# Side-chain swaps in a minibinder for a RelE/ParE family toxin

The target is a bacterial RelE/ParE family toxin from a type II toxin-antitoxin system, possibly just one domain of it.

Target sequence: MMFSLRLTEAAQSDIIEILVWSEAEFGERVRGLYEHLIATALRDIAAAPERPGSKSRPELGSDARSWHLRGSRDRARRSDGVVNRPRHFLIYKVADNRTIVITRILHDAMELRRHLPSSADHPFRDADH

Starting binder: NEEDKDKFKSTDTFSQEGDGFFLTITLTKIKAKTGEVQTVTLRIPFTEKEFYEKLEATEEANQ

Predicted structure:
């Protein structure tokens, strides 16, 4: 029996940005693979929010959990491909009423930078740091 | 100010397409500065059992 899903505005923005980025960089086929990967991950978490591979992440907020999209990769495989090396976490919490609130979709490099002091209010803008 | 914030809309639709059952979530973002509209769709697969359980619950809520 599946949990209900809710997406915060931040999570909605994150998903849109990932999909727009993937189409711009790699075209419609790869965007379709990202769509399917994210959808599969949402189903995986809705079916079992504390499934193996899900991690408690109290540093990201009270009751926060993370699910790395690589955990959904094989189930998201299609005849036309798969996102070969997923680089994003789903960040979510389990609310009352069997509801999962998706709060962010974060790149795993940005996750690492949360544990290091920031030198500015803005993240680095140049890909070749 | 509220007019300087991006706006978001999310809609959900249950559908049967061929032999498949889906929850389709459509996300829309309207950029405050440009008015640009970005729309994406996620199709979450359900089993037949899950789909009819959801449909039944929806019909009960509408009565």
């Amino acid at each position: 029996m599946m949990f209900s899903l809710r997406l915060t505005e931040a999570a909605q923005s994150d998903i849109i940005e990932i999909l727009v980025w993937s189409e711009a960089e790699f075209g419609e086929r790869v965007r379709g693979l990202y769509e399917h990967l994210i959808a599969t991950a949402l189903r995986d978490i809705a079916a079992a929010p504390e499934r193996p591979g899900s991690k408690s992440r109290p540093e990201l907020g009270s009751d926060a959990r993370s699910w790395h999209l690589r955990g959904s990769r094989d189930r998201a495989r299609r005849s036309d491909g798969v996102v070969n090396r997923p680089r994003h976490f789903l960040i979510y919490k389990v609310a009352d009423n069997r509801t999962i609130v998706i709060t962010r979709i974060l790149h795993d490099a940005m996750e690492l930078r949360r544990h290091l002091p920031s030198s500015a209010d803005h993240p680095f803008r140049d890909a070749d740091h | 100010n509220e007019e300087d914030k991006d706006k978001f809309k999310s809609t959900d639709t249950f559908s049967q397409e061929g032999d498949g059952f889906f929850l389709t979530i459509t996300l829309t973002k309207i950029k405050a500065k440009t008015g640009e509209v970005q729309t994406v769709t996620l199709r979450i697969p359900f089993t037949e059992k899950e789909f009819y359980e959801k449909l039944e619950a929806t019909e009960e809520a509408n009565q």

All structures and binding changes here come from computational prediction, and none is measured.

## The binder's sheet and the target's helices

With threonine in place of binder Lys29, predicted binding is far weaker than for the starting design, which remains the template for the next mutant. From the second strand, Lys29 hydrogen-bonds to target Ser13 and forms a salt bridge with target Glu17. The mutant has no reliable modelled pose, plausibly because short, neutral threonine cannot supply that reach or charge.

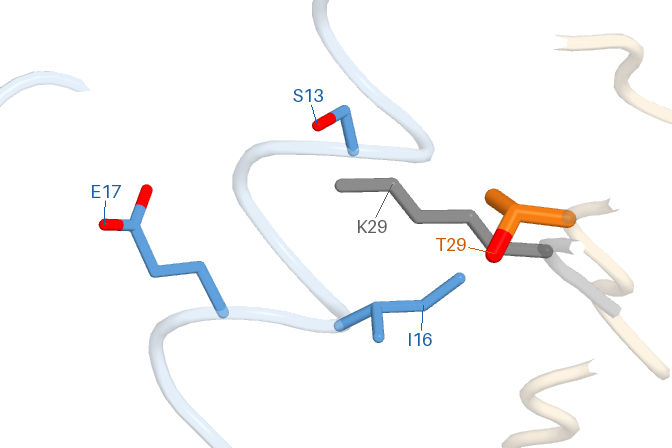
Threonine in place of binder Lys29 near target Ser13, Ile16 and Glu17, with the old side chain gray, the new one orange and target residues blue. Each close-up shows one of several predicted models, with close polar atoms joined by dashes; only those that persist from model to model count as bonds in the text.

Leucine in place of binder Val40, together with serine in place of Glu50, gives a large predicted loss and is dropped. In the template, Val40 rests on target Ile16 and Leu19, while Glu50 touches target Met2 and pairs with target Arg43. The mutant cannot be placed with confidence. Crowding by leucine, loss of the salt bridge, or both could be responsible.

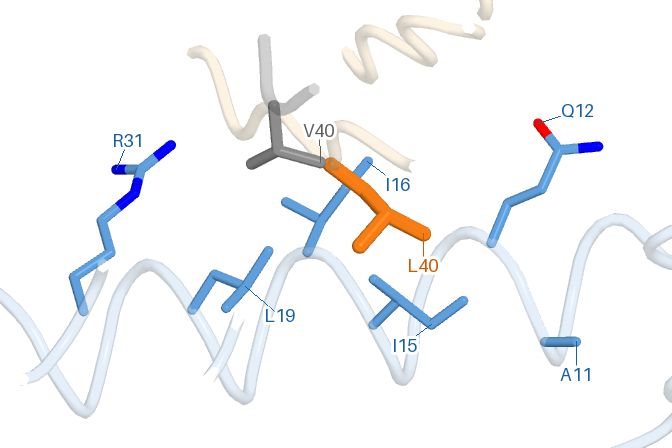
Leucine in place of binder Val40, laid onto the template's pose near target Ile15, Ile16 and Leu19.

The mutant with leucine in place of binder Phe8 is predicted to bind more tightly and becomes the template. Both side chains lie against target Glu9, Gln12 and Ser13 from the first strand. Elsewhere, binder Ile25 now meets target Leu7, and binder Lys29 packs against target Ser13. A smaller nonpolar group may let the sheet settle closer to this helix.

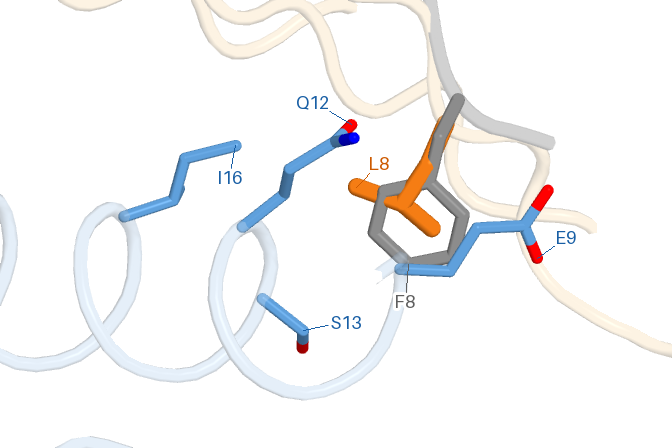
Leucine in place of binder Phe8, beside target Glu9, Gln12 and Ser13.

Arginine in place of binder Lys29 leaves predicted binding about the same, so lysine stays. Arginine preserves the hydrogen bond to target Ser13 and the salt bridge to Glu17, and leans on Ile16 and Glu17, while binder Leu27 loses touch with target Leu7. Taken with the threonine result, this suggests that a long, positive side chain is what matters here.

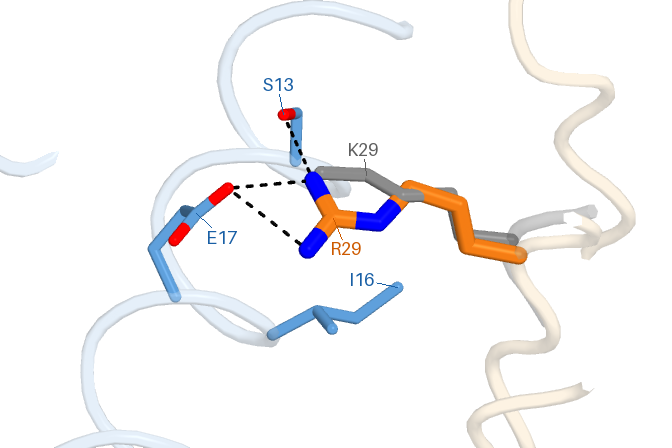
Arginine in place of binder Lys29, beside target Ser13, Ile16 and Glu17.

Tyrosine in place of binder Leu8 is expected to reduce affinity and is not kept. It covers the same three target residues and adds a hydrogen bond to Ser13, but the Ile25 and Lys29 packing that arrived with leucine disappears. As with phenylalanine, the ring seems to hinder the fit of neighbouring residues.

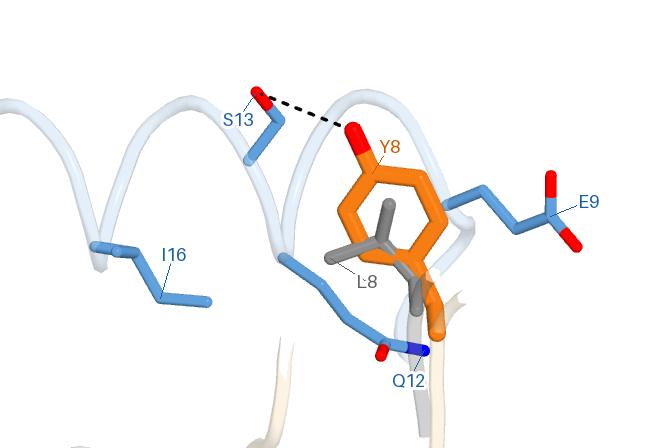
Tyrosine in place of binder Leu8, beside target Glu9, Gln12 and Ser13.

With tryptophan in place of binder Ile44, the design is expected to be a much weaker binder, and the template stands. Isoleucine, on the third strand, nestles against target Ala39, Leu42 and Arg43. Tryptophan retains only Leu42 and reaches to Leu5, while binder Ile25 and Leu27 both leave target Leu7. The large ring probably does not fit and displaces the sheet.

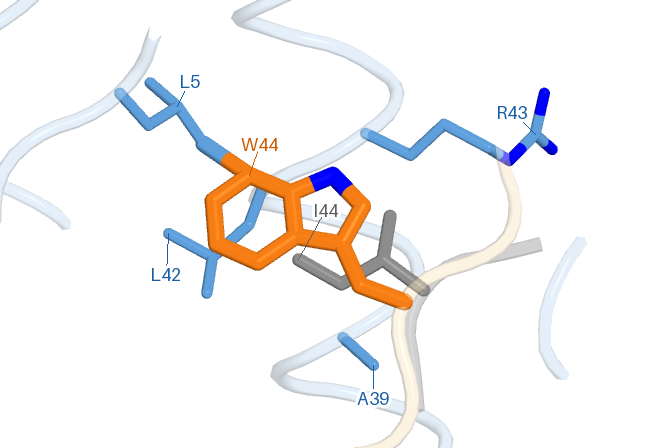
Tryptophan in place of binder Ile44, with target Leu5, Ala39, Leu42 and Arg43.

Glutamate in place of binder Leu27 and glutamine in place of binder Leu42 together make predicted binding far weaker, and neither is kept. In the template, Leu27 covers target Gln12, Ile15 and Ile16 along with Leu7, and binder Leu42 meets target Ile15, Glu35 and Ile38. No dependable pose emerges for the mutant. Burying polar groups on this largely hydrophobic surface is probably costly, though the two swaps cannot be judged separately.

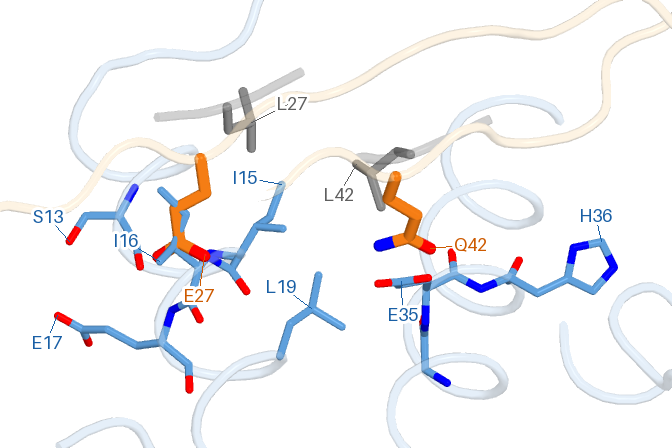
Glutamate in place of binder Leu27 and glutamine in place of binder Leu42, laid onto the template's pose near target Ile15, Ile16 and Glu35.

## Around the target's N-terminus

Proline in place of binder Phe46 brings a predicted loss and is set aside. From the loop after the third strand, phenylalanine touches target Met2 and Arg43. Proline makes no lasting contact, and the salt bridge from binder Glu50 to target Arg43 also goes. It likely lacks the ring's reach and may reshape the loop.

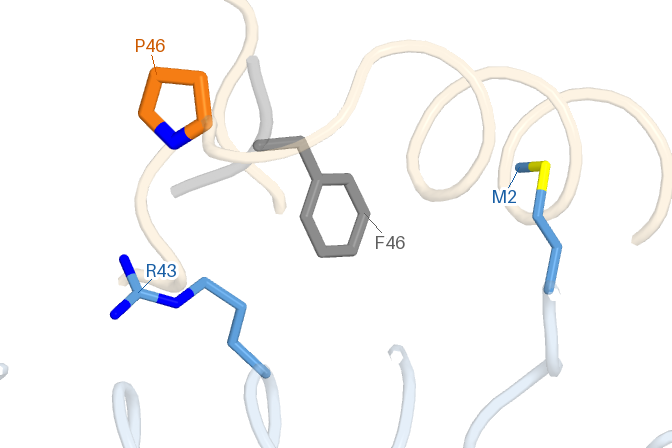
Proline in place of binder Phe46, with target Met2 and Arg43.

Glutamate in place of binder Ser10, combined with glutamine in place of Asp12, is expected to enhance affinity, and both enter the template. Ser10 only grazes target Gln12, and Asp12 has no consistent partner. Now Glu10 lies on target Leu7, and binder Gln12 hydrogen-bonds to the backbone of target Leu5. Binder Lys54 gains a hydrogen bond to target Ser4, although the Leu27 packing on target Leu7 and the Lys29 packing on target Ser13 lapse. The pair appears to secure the binder to the target's N-terminal strand.

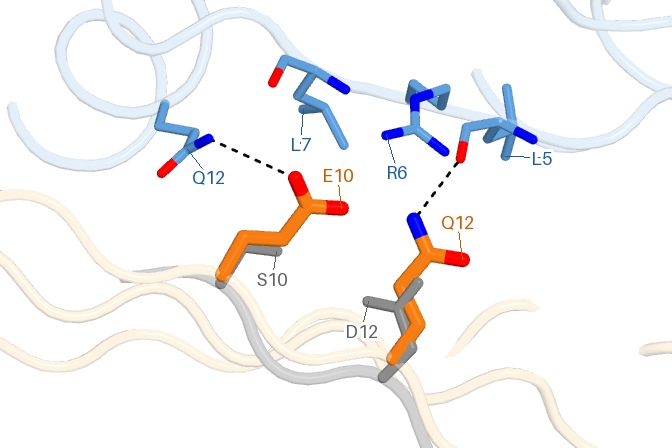
Glutamate in place of binder Ser10 and glutamine in place of Asp12, beside target Leu5, Arg6, Leu7 and Gln12.

With alanine in place of binder Lys54, predicted binding is stronger, and this mutant becomes the template. The helix position trades its hydrogen bond to target Ser4 for packing on target Met2. Binder Glu53 also gains packing and a hydrogen bond to the backbone of Met2, and binder Phe46 takes up contact with target Arg43 as Pro45 stops packing there. A small side chain may give Met2 room to lie along the helix.

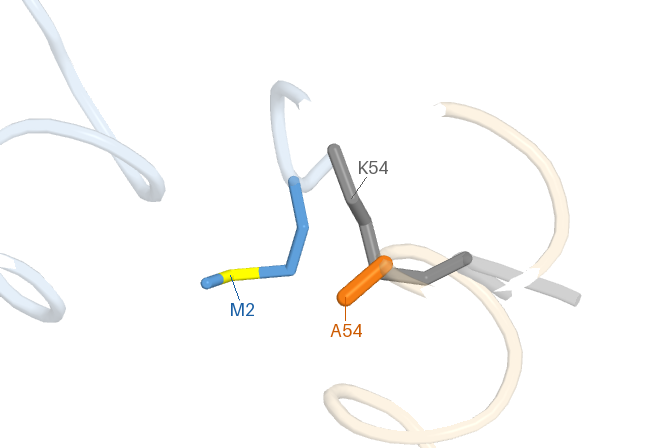
Alanine in place of binder Lys54 beside target Met2, with the old binder laid onto the new pose.

## Edge and centre of the sheet

Aspartate in place of binder Thr39 makes no appreciable difference to predicted affinity, so threonine stays. Threonine merely brushes target Arg31. Aspartate hydrogen-bonds to it through its own backbone, but binder Leu8 loses contact with target Gln12, and Glu10 loses a hydrogen bond to the backbone of target Leu7. The added charge forms no salt bridge.

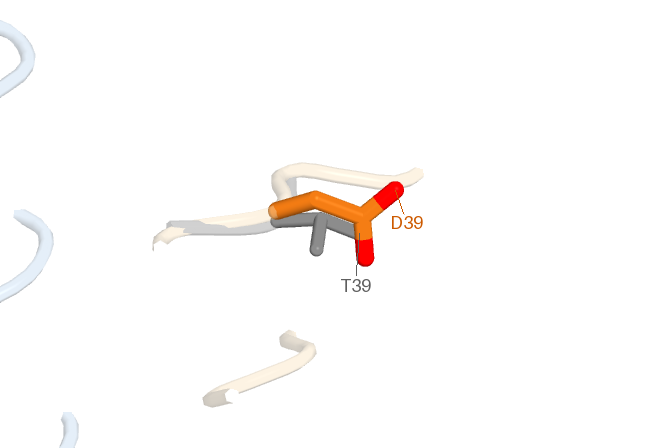
Aspartate in place of binder Thr39, with no target residue close enough to draw.

For tryptophan in place of binder Arg43, predicted binding is essentially unchanged, and the swap is not adopted. Either residue scarcely reaches target Ala39, though the mutant loses the contact between binder Leu42 and target Ile38. Strand side chains alternate faces, so this one probably points away from the target.

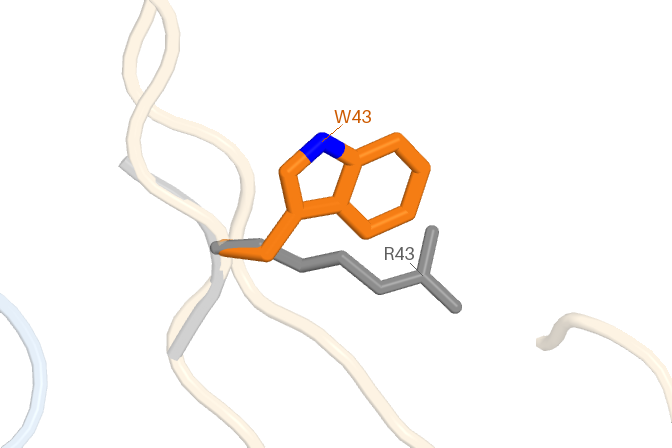
Tryptophan in place of binder Arg43, with no target residue close enough to draw.

The mutant with asparagine in place of binder Leu8 and arginine in place of Leu27 is predicted to bind far more weakly and is discarded. The template's two leucines cover target Glu9, Gln12, Ile15 and Ile16 between them, whereas the mutant's placement is uncertain. Losing nonpolar packing is a likely cause. Both charged replacements of Leu27 accompany large predicted losses, but neither is tested alone.

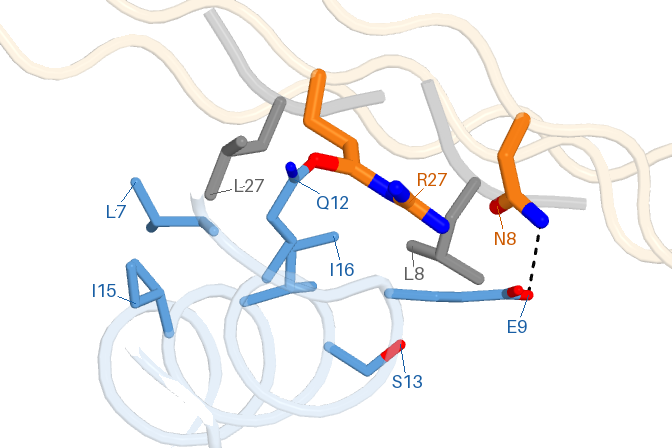
Asparagine in place of binder Leu8 and arginine in place of Leu27, with target Leu7, Glu9, Gln12, Ser13, Ile15 and Ile16.

## The binder's helix and first strand

Glycine in place of binder Glu53 is expected to bind about as well as the template, which is retained. The contacts with target Met2 vanish, while the hydrogen bond from this position's backbone to target Arg98 survives. Binder Glu10 switches its hydrogen bond from target Leu7 to target Gln12. The Glu53 side chain thus seems dispensable.

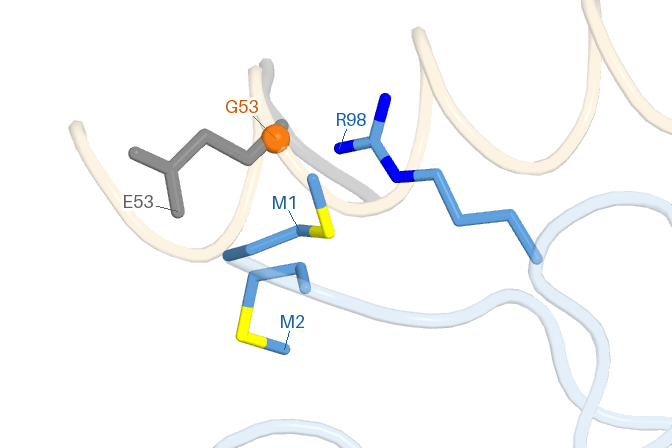
Glycine in place of binder Glu53, near target Met1, Met2 and Arg98.

Valine in place of binder Thr58 yields neither a predicted gain nor a loss and is not carried forward. These similarly shaped residues both just skim target Ser4, presumably too lightly for the hydroxyl to matter. The hydrogen bond from binder Glu10 to target Leu7 again drops out.

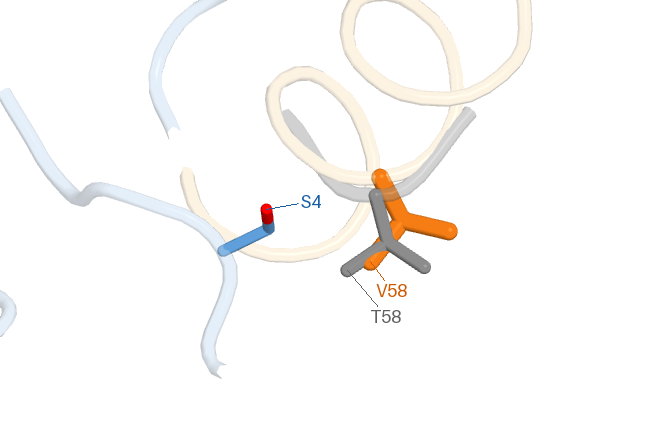
Valine in place of binder Thr58, near target Ser4.

With serine in place of binder Ala57, predicted affinity holds steady, and alanine remains. Alanine sits against target Phe3, Ser4 and Arg98. Serine keeps the first two and hydrogen-bonds to the backbone of target Met2, but it loses Arg98, as does the salt bridge from binder Glu56. These changes may cancel.

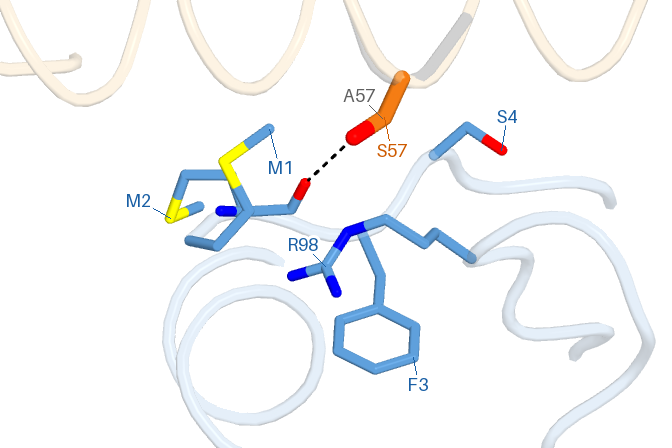
Serine in place of binder Ala57, beside target Met2, Phe3, Ser4 and Arg98.

Alanine in place of binder Glu10 also leaves predicted binding level, so glutamate stays. Alanine gives up the packing and hydrogen bond at target Leu7 and touches target Gln12 instead. Glutamate therefore seems unnecessary, which hints that binder Gln12 contributes more to the earlier paired gain, although that swap is never made alone.

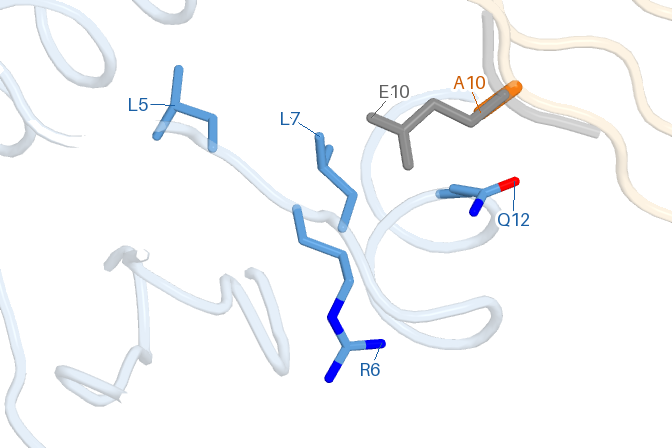
Alanine in place of binder Glu10, beside target Leu5, Arg6, Leu7 and Gln12.

## The resulting complex

The best design carries leucine in place of Phe8, glutamate in place of Ser10, glutamine in place of Asp12 and alanine in place of Lys54. It is expected to be a much stronger binder than the starting design, and its interface is modelled with confidence.

Final binder: NEEDKDKLKETQTFSQEGDGFFLTITLTKIKAKTGEVQTVTLRIPFTEKEFYEALEATEEANQ

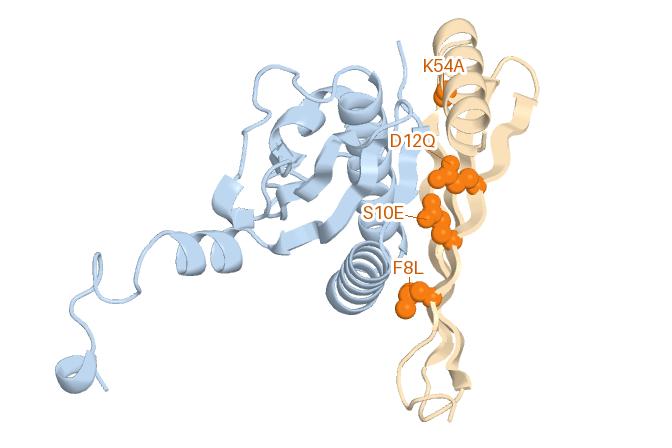
The whole final complex, with the target pale blue, the binder pale orange and side chains that differ from the start as orange spheres.

## What this target wants

The predictions favor a sheet of medium-sized nonpolar side chains against the target's helices. Binder Leu8, Leu27, Val40, Leu42 and Ile44 supply this, covering a surface that includes target Ile15, Ile16, Leu19, Ile38 and Ala39. The evidence for binder positions 27, 40 and 42 comes only from paired swaps. Beside this patch, binder position 29 does best with lysine or arginine reaching target Ser13 and Glu17.

Near the target's N-terminus, the predictions favor binder Phe46 and a small residue at position 54 against target Met2, probably helped by binder Gln12 bonding to the backbone of target Leu5. Binder positions 10, 39, 43, 53, 57 and 58 tolerate the swaps tried.

The predictions argue against aromatic rings at binder position 8, tryptophan at 44, proline at 46, a short neutral residue at 29, and polar or charged groups in the nonpolar centre. An extra hydrogen bond does not by itself bring a predicted gain, particularly when neighbouring contacts are lost.